# Designing a nanobody against an ATP synthase delta/epsilon subunit

The target is an Actinomycetaceae protein containing the ATP synthase F1 delta/epsilon subunit N-terminal domain.

Target sequence: MALQVSIVSRQAELFRGEATHVAIPTVTGSLGILPGRQPLLAAMQAGTVDLTLVGGGTRSIDVDEGFASVDEDEVTIVVDRQIGDQSE

Starting nanobody (both chains are numbered sequentially): QVQLQESGGGLVQAGGSLRLSCAASGRTSDILPMGWYRQAPGKERELVATIIFNGKKIYADSVRGRFTIARDNAKNTVYLQMNSLNPEDTAVYYCNAIAYRSRGPGIEYYWGQGTQVTVSS

Predicted structure:
């Protein structure tokens, strides 16, 4: 089973793809999202969104404040801006 | 800054329908999701439905198929059409919006005053 993930900022789409797990930095701590999760709208604080990708591998994106929505295995993460990444 | 004005609550018999409205004013171009939460006596506030700026709609499982959320971008207003109401839908319904902060980075959360929905059997 997989999550369909979209991460966007004011300026650009930061990620679109499939993941088996997404960890988001919520105001109450890191929250893990797995397939089958009940509907959710969660406040995010600045921190790292960690993705475990379908097929293996990981992706981490440092972001500012935002929110995450989950419904029917679709994860939409909206942040003010990306504040860092591991990209080259 | 965003201000939220709710309307449309009231008393309705089971099986009936109501339509809630929430009009946003102020810096509405920065609004990301708008939607509805509800709180019944003795219970925690829970998500009912929300619509994100890209049109994605999210519904709590308890209302899926009965409630429809829609947004009128020209009026900066979201509507919650509530059909097939039952007494368990009785609650105060709060409009919620999340917007980019106008000063500095980040986002802010806005809430309406709440509107009572009462479903009689």
């Amino acid at each position: 089973m997989a999550l369909q993930v979209s991460i966007v900022s004011r300026q650009a789409e930061l990620f679109r793809g499939e993941a088996t797990h997404v960890a988001i930095p919520t105001v109450t701590g890191s929250l893990g999202i797995l397939p089958g999760r009940q509907p959710l709208l969660a406040a995010m604080q600045a921190g790292t969104v960690d993705l475990t990708l379908v097929g293996g591998g990981t992706r981490s994106i440092d972001v500012d404040e935002g929110f995450a929505s989950v419904d029917e295995d679709e994860v939409t993460i909206v942040v003010d801006r990306q504040i860092g990444d591991q990209s080259e | 800054q965003v201000q939220l004005q709710e309307s449309g609550g009231g008393l309705v018999q089971a099986g009936g329908s109501l339509r809630l409205s929430c009009a946003a004013s102020g810096r509405t171009s920065d609004i990301l999701p708008m939607g509805w939460y509800r709180q019944a006596p003795g219970k925690e506030r829970e998500l009912v439905a929300t619509i994100i700026f890209n049109g994605k709609k999210i519904y709590a499982d308890s209302v899926r198929g009965r409630f429809t959320i829609a947004r009128d971008n020209a009026k900066n207003t979201v509507y919650l059409q509530m059909n097939s109401l039952n007494p368990e839908d009785t609650a105060v319904y709060y409009c919620n919006a999340i917007a980019y902060r106008s000063r500095g980075p980040g986002i802010e959360y806005y809430w309406g005053q709440g509107t009572q929905v009462t479903v009689s059997s």

Every complex here is a computed model, so all binding outcomes are predictions rather than measurements.

## Variant 1

With p.Ile52Arg in CDR2, predicted affinity decreases sharply. The binder's isoleucine rests against target Phe67 and Thr76, whereas the arginine variant has no reliable placement. A long, charged side chain probably suits this largely nonpolar spot poorly.

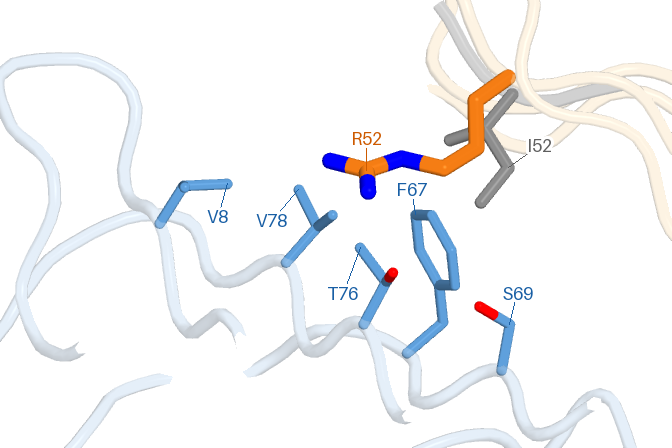
Binder edit p.Ile52Arg, overlaid on the earlier pose near target Phe67 and Thr76, with the old side chain gray, the new one orange and target residues blue. The close-ups each come from a single predicted structure, whose polar contacts are dashed; the text follows the consensus of the predictions, so the two can differ.

## Variant 2

The CDR2 edit p.Ile58Leu leaves predicted affinity about the same. Both isomers touch target Ser69 and Asp71, suggesting that the exact branching matters little. The baseline keeps isoleucine.

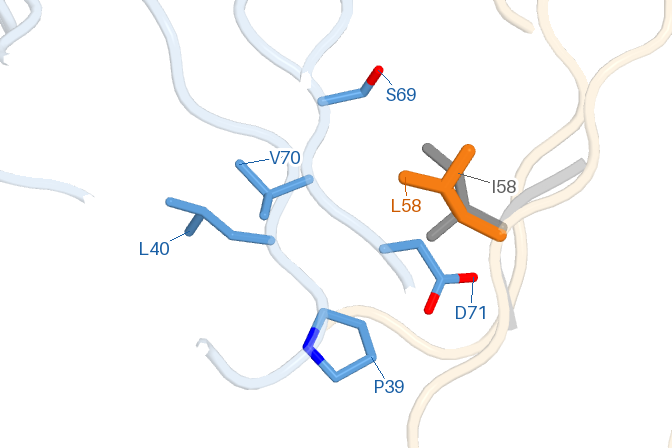
Binder edit p.Ile58Leu beside target Ser69 and Asp71.

## Variant 3

Together, p.Pro105Val and p.Tyr109Phe in CDR3 come out level in the prediction. Proline only grazes target Asp64, Glu65, Asp80 and Arg81; valine sits more firmly against all but Glu65. Binder Phe109 retains tyrosine's contact with target Ala43, so the hydroxyl seems dispensable. Neither edit is kept.

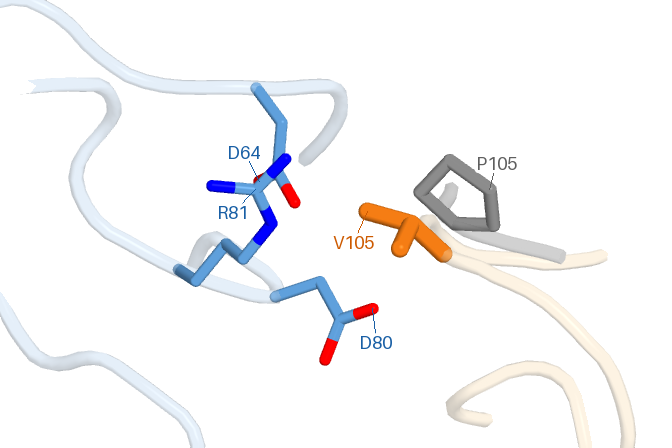
Binder edit p.Pro105Val near target Asp64, Asp80 and Arg81.

## Variant 4

Combining p.Ile52Tyr in CDR2 with p.Tyr100Trp in CDR3 comes out far behind in the prediction. In the baseline, binder Tyr100 lies against target Arg10 and Asp80 and hydrogen-bonds to the Val79 backbone. Both edits add bulk, but without a dependable model of the complex, neither can be singled out.

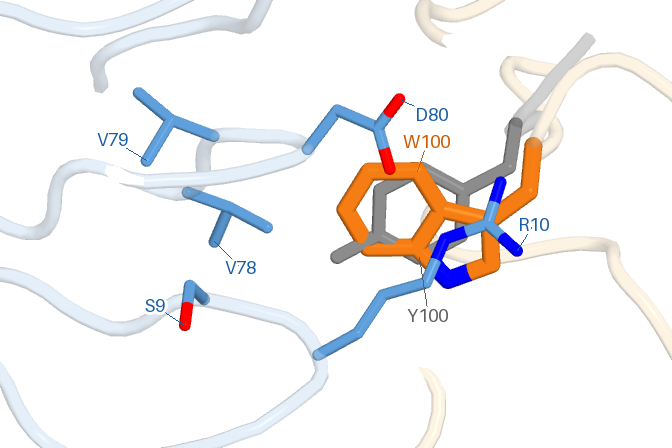
Binder edit p.Tyr100Trp near target Arg10, Val79 and Asp80.

## Variant 5

Pairing p.Ile58Thr with p.Tyr100Trp makes little difference to predicted affinity. Threonine hydrogen-bonds to target Ser69 and touches Pro39 and Asp71. Tryptophan gives up the bond to target Val79 but spreads over Arg10, Val78, Val79 and Asp80. Gains and losses may cancel, and the baseline stands. Tryptophan's tolerance here casts suspicion on binder Tyr52 in variant 4.

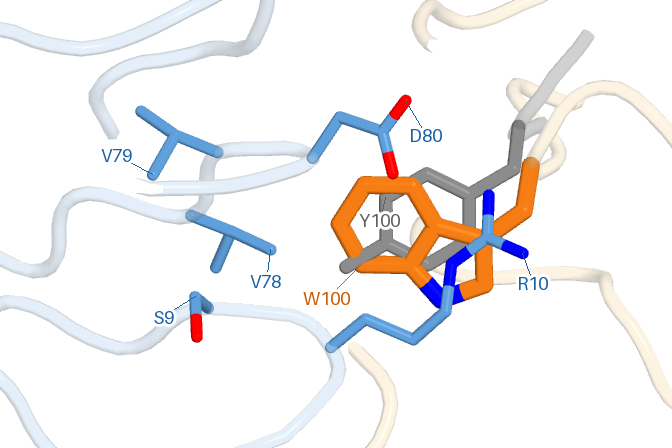
Binder edit p.Tyr100Trp alongside target Arg10 and Val78 to Asp80.

## Variant 6

Predicted affinity decreases steeply with p.Ile52Ser and p.Lys56Ile, both in CDR2. No convincing arrangement emerges. Serine offers less nonpolar surface to target Phe67, and isoleucine's side chain cannot reproduce lysine's hydrogen bond to the target Glu74 backbone. Either loss could matter.

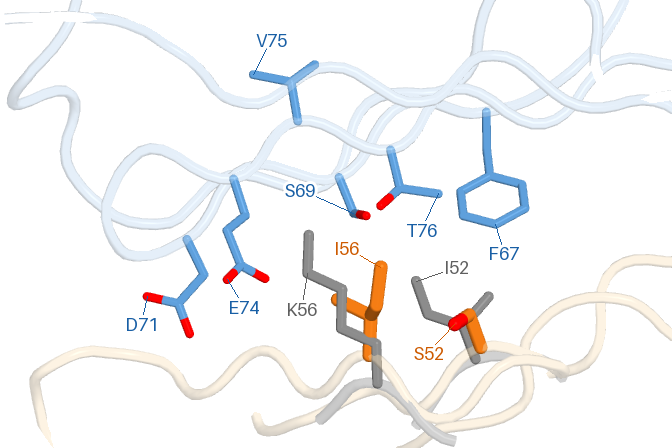
Binder edits p.Ile52Ser and p.Lys56Ile near target Phe67, Glu74 and Thr76.

## Variant 7

The CDR3 edits p.Tyr100Ala and p.Gly106Ser come out behind in the prediction. The binder's placement is uncertain, so explanations are tentative. Alanine removes the ring beside target Arg10, while serine may constrain a glycine position whose backbone hydrogen-bonds to target Asp80.

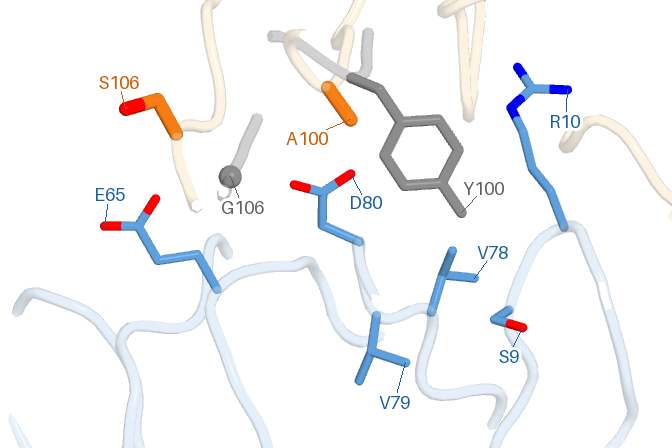
Binder edits p.Tyr100Ala and p.Gly106Ser near target Arg10 and Asp80.

## Variant 8

With p.Ile52Phe and p.Tyr100Asn, predicted affinity decreases greatly. Modelling again yields no trustworthy complex. Phenylalanine is hydrophobic but may be too large beside target Phe67 and Thr76, and asparagine lacks tyrosine's broad face. Their effects cannot be separated.

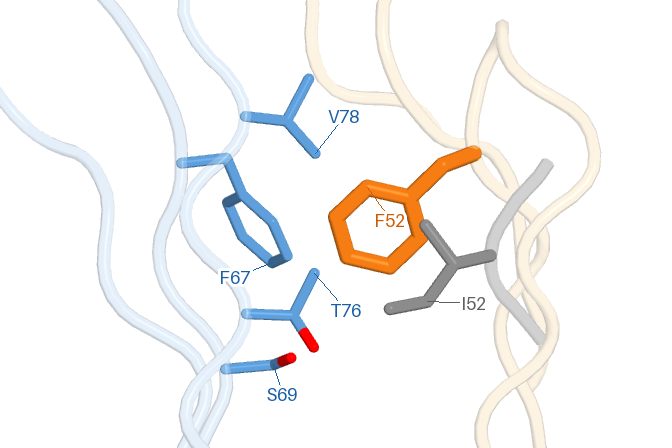
Binder edit p.Ile52Phe near target Phe67 and Thr76.

## Variant 9

On its own, p.Pro105His in CDR3 comes out ahead in the prediction. Where proline barely reaches the target, histidine leans against Arg81, and binder Tyr100 gains a hydrogen bond to the target Arg10 backbone. That bond also appears in variant 3 without benefit, so the polar ring's fit among charged loop residues is the likelier explanation. This becomes the baseline.

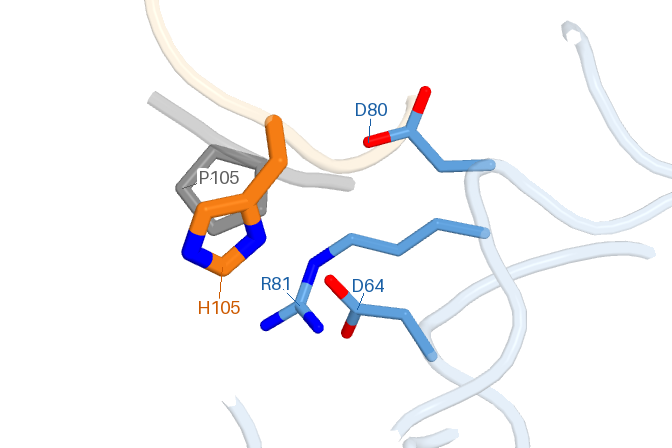
Binder edit p.Pro105His near target Asp64, Asp80 and Arg81.

## Variant 10

Predicted affinity decreases with p.Ile107Tyr in CDR3. Isoleucine touches target Glu65 and Gly66 and makes a backbone hydrogen bond to Glu65. Tyrosine reaches farther, bonding instead to the backbone of target Val79 and Asp80, while binder Tyr100 loses its bond to Val79. The tyrosines may compete in this setting, and the baseline stays.

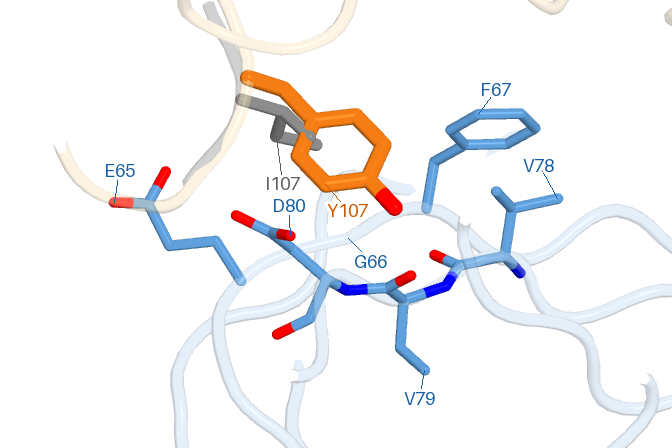
Binder edit p.Ile107Tyr near target Glu65, Gly66, Val79 and Asp80.

## Variant 11

The CDR2 edit p.Phe53Trp comes out behind in the prediction. Either ring covers target Val8 and Val78, but with tryptophan, binder Lys56 and Tyr100 lose their hydrogen bonds to the target backbone at Glu74 and Val79, respectively. The larger ring may nudge the interface out of alignment.

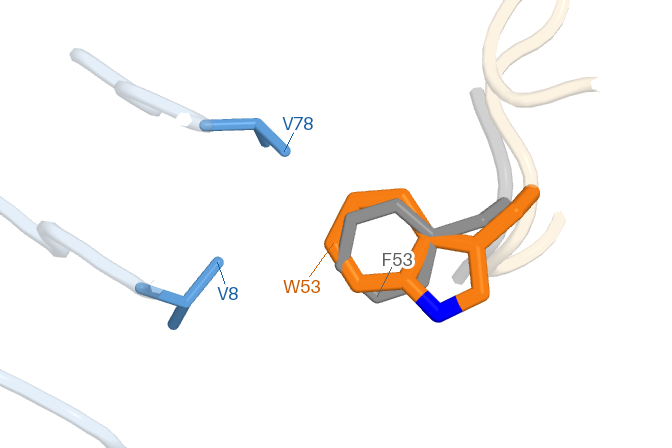
Binder edit p.Phe53Trp beside target Val8 and Val78.

## Variant 12

Together, p.Tyr100Glu and p.Ile107Tyr fall far behind in the prediction. The complex cannot be modelled with confidence. Since p.Ile107Tyr alone costs less, glutamate appears to add to the damage, perhaps by replacing a ring with negative charge near target Asp80.

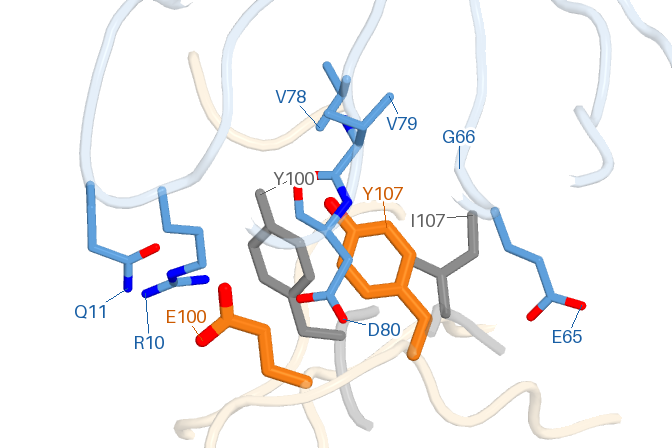
Binder edits p.Tyr100Glu and p.Ile107Tyr near target Arg10, Glu65 and Asp80.

## Variant 13

Predicted affinity holds steady with p.Arg101Leu in CDR3. Arginine's salt bridge to target Glu65 disappears, and leucine finds no lasting partner. The binder shifts, gaining contacts with target Pro39, Leu41 and Gly66 while losing others at Ser69, Glu74 and Thr76. The salt bridge seems expendable, but the edit is not kept.

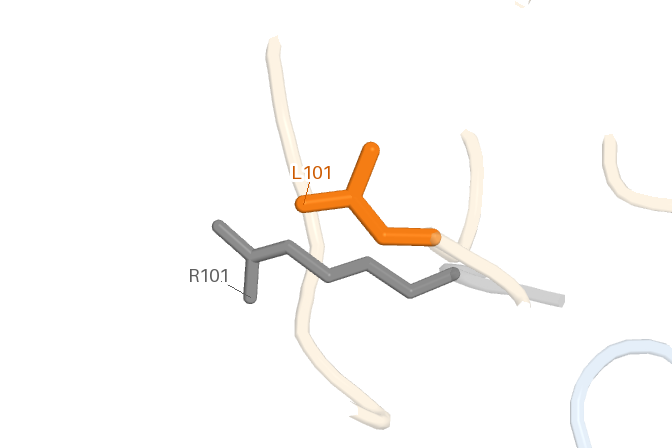
Binder edit p.Arg101Leu, with the old binder overlaid on the new pose and no target residue close enough to draw.

## Variant 14

Combining p.Leu32Ile in CDR1 with p.Ile52Arg sharply decreases predicted affinity. The baseline's Leu32 touches target Phe67 and Val78, but the variant has no credible placement. Binder Arg52 alone has a similar effect in variant 1, so this says little about Ile32.

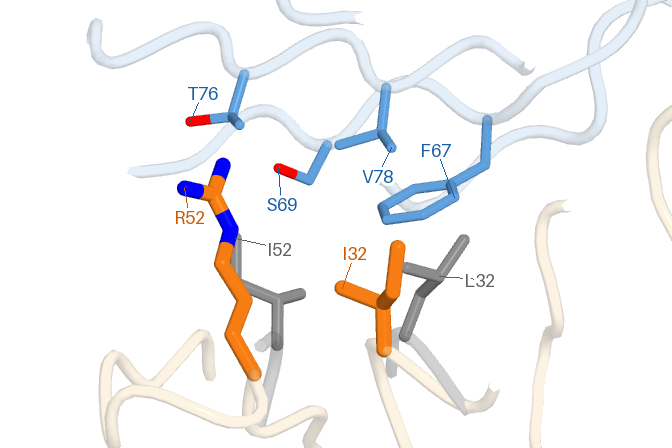
Binder edits p.Leu32Ile and p.Ile52Arg, overlaid on the earlier pose near target Phe67, Thr76 and Val78.

## Variant 15

With p.Pro33Leu in CDR1 and p.Ile107Tyr, the design comes out far ahead in the prediction. Binder position 33 moves its contact from target Phe67 to Leu41. Binder Tyr107 now touches target Phe67 as well as Glu65 and Gly66, and hydrogen-bonds to the Glu65 and Asp80 backbone. CDR1 engages target Arg10 through backbone hydrogen bonds from Ser29 and Ile31 and a contact from Leu32, while binder Arg101 loses its salt bridge.

Tyr107 alone is unfavorable, so replacing proline may let the binder's loops settle in a way that accommodates it. Leu33 is untested alone, and both edits enter the baseline.

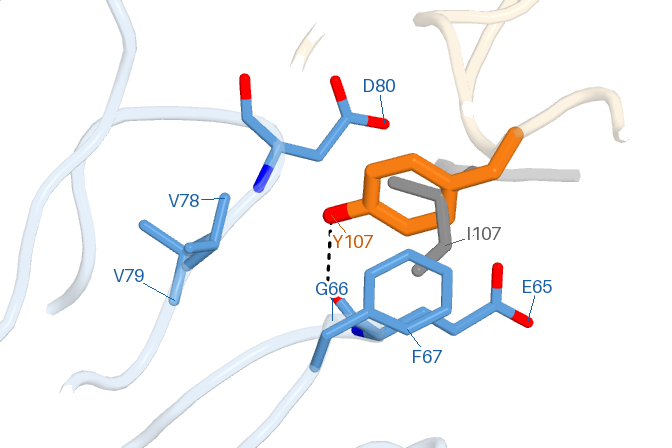
Binder edit p.Ile107Tyr near target Glu65, Gly66, Phe67 and Asp80.

## Variant 16

The edits p.Ser29Lys in CDR1 and p.Gly106Ala in CDR3 decrease predicted affinity. Lysine preserves the backbone bond to target Arg10. Alanine's backbone bonds to target Glu65 instead of Asp80, and binder Tyr100 loses its hold on Arg10. Glycine's flexibility may help position CDR3, although the edits are not tested separately.

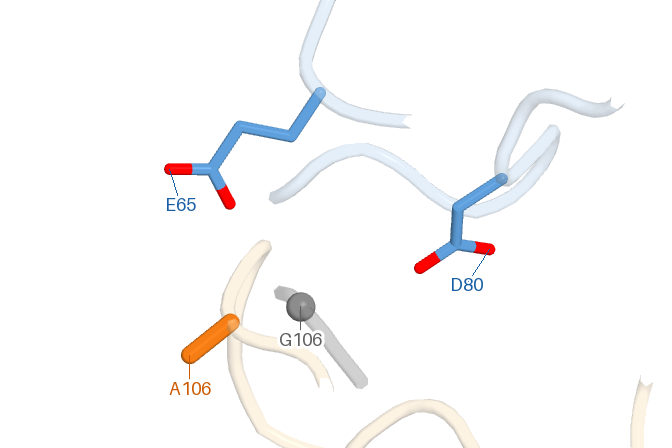
Binder edit p.Gly106Ala near target Glu65 and Asp80.

## Variant 17

Made alone on this baseline, p.Tyr100Trp comes out far behind in the prediction. Tryptophan touches the same target residues as in variant 5 but lacks tyrosine's bonds to the Arg10 and Val79 backbone. CDR1 also loses its grip on target Arg10. That grip is absent from the starting design, which may explain why tryptophan is tolerated in variant 5.

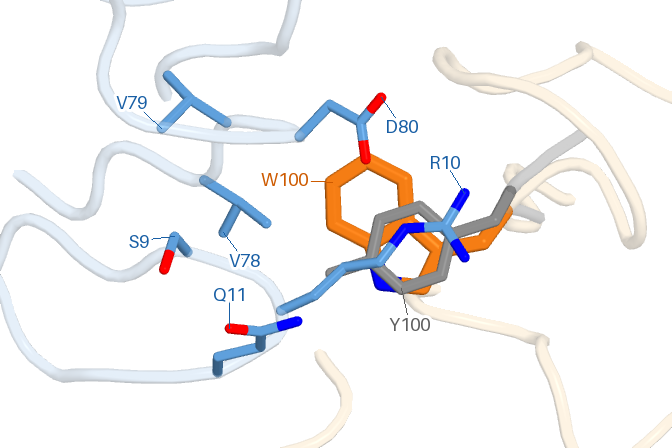
Binder edit p.Tyr100Trp near target Arg10, Val78, Val79 and Asp80.

## Variant 18

Predicted affinity increases with p.Leu33Phe and p.Arg101Leu. Phenylalanine keeps leucine's contact with target Leu41 and extends to Phe67 and Val78, although binder Ile52 loses touch with Val78. Neither residue at binder position 101 makes a steady target contact. Fuller coverage of the hydrophobic patch is the plausible cause, though Phe33 is not tested alone. Both edits are kept.

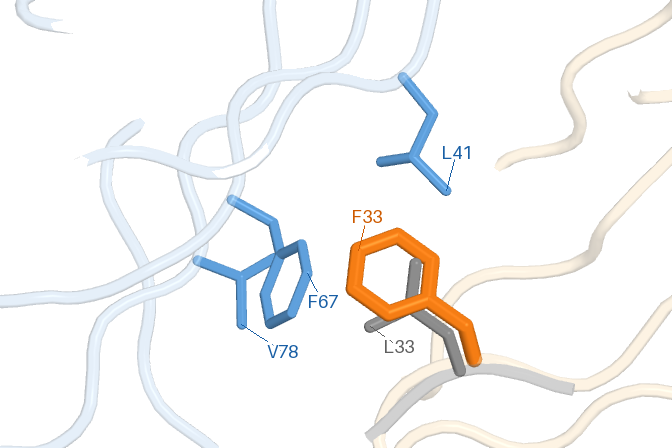
Binder edit p.Leu33Phe beside target Leu41, Phe67 and Val78.

## Variant 19

The CDR3 pair p.Tyr107Thr and p.Tyr109Arg brings a large decrease in predicted affinity. Both new residues still touch target Phe67, but threonine loses the contacts with Glu65 and Gly66 and the bonds to the Glu65 and Asp80 backbone. CDR1 again releases target Arg10. Threonine's short reach or arginine's charge beside a hydrophobic ring could be responsible.

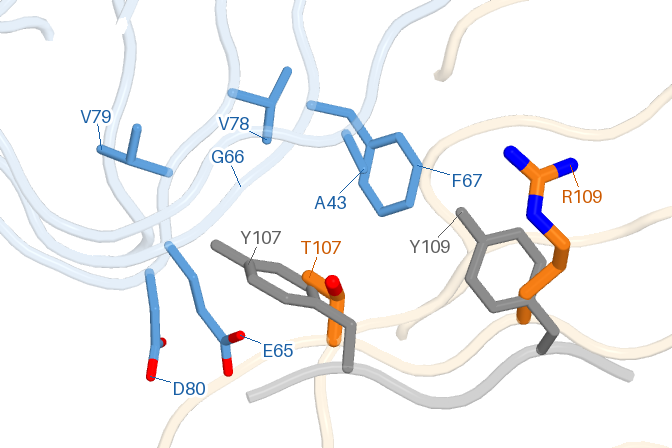
Binder edits p.Tyr107Thr and p.Tyr109Arg near target Glu65, Phe67 and Asp80.

## The resulting design

Variant 18 is the best overall, carrying p.Pro33Phe, p.Arg101Leu, p.Pro105His and p.Ile107Tyr. Its predicted affinity is far higher than the starting design's, and its interface is modelled with confidence.

Final sequence: QVQLQESGGGLVQAGGSLRLSCAASGRTSDILFMGWYRQAPGKERELVATIIFNGKKIYADSVRGRFTIARDNAKNTVYLQMNSLNPEDTAVYYCNAIAYLSRGHGYEYYWGQGTQVTVSS

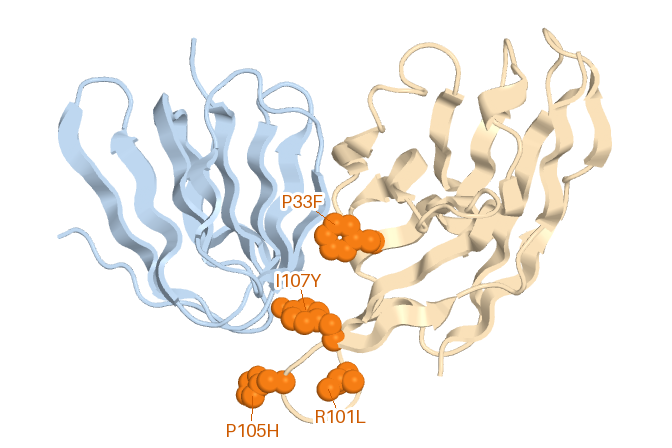
The final complex, with the target pale blue, the binder pale orange and side chains that differ from the start as orange spheres.

## What this target wants

The predictions favor hydrophobic coverage of target Leu41, Phe67 and Val78, supplied by binder Phe33 with Leu32, Ile98 and Tyr109. They also favor keeping binder Ile52 beside target Thr76: every variant replacing it falls far behind, though only arginine is tested alone.

Around this patch, the favored design anchors itself to the target's backbone. Binder Tyr100 bonds to target Arg10 and Val79, with CDR1 also holding Arg10. Binder Tyr107, favorable once Pro33 is replaced, bonds to target Glu65 and Asp80. A flexible glycine appears to suit binder position 106, and histidine suits 105, beside target Arg81. Binder Lys56 and Arg64 add salt bridges to the target's acidic Asp71, Glu72 and Glu74, though their value is not isolated. Binder positions 58 and 101 seem more permissive.

The predictions argue against charge at binder position 52, tryptophan at 53, replacing Tyr100 in the final interface, and giving up Tyr107 and Tyr109 together. They favor side chains that fill the hydrophobic patch while leaving the surrounding hydrogen bonds intact.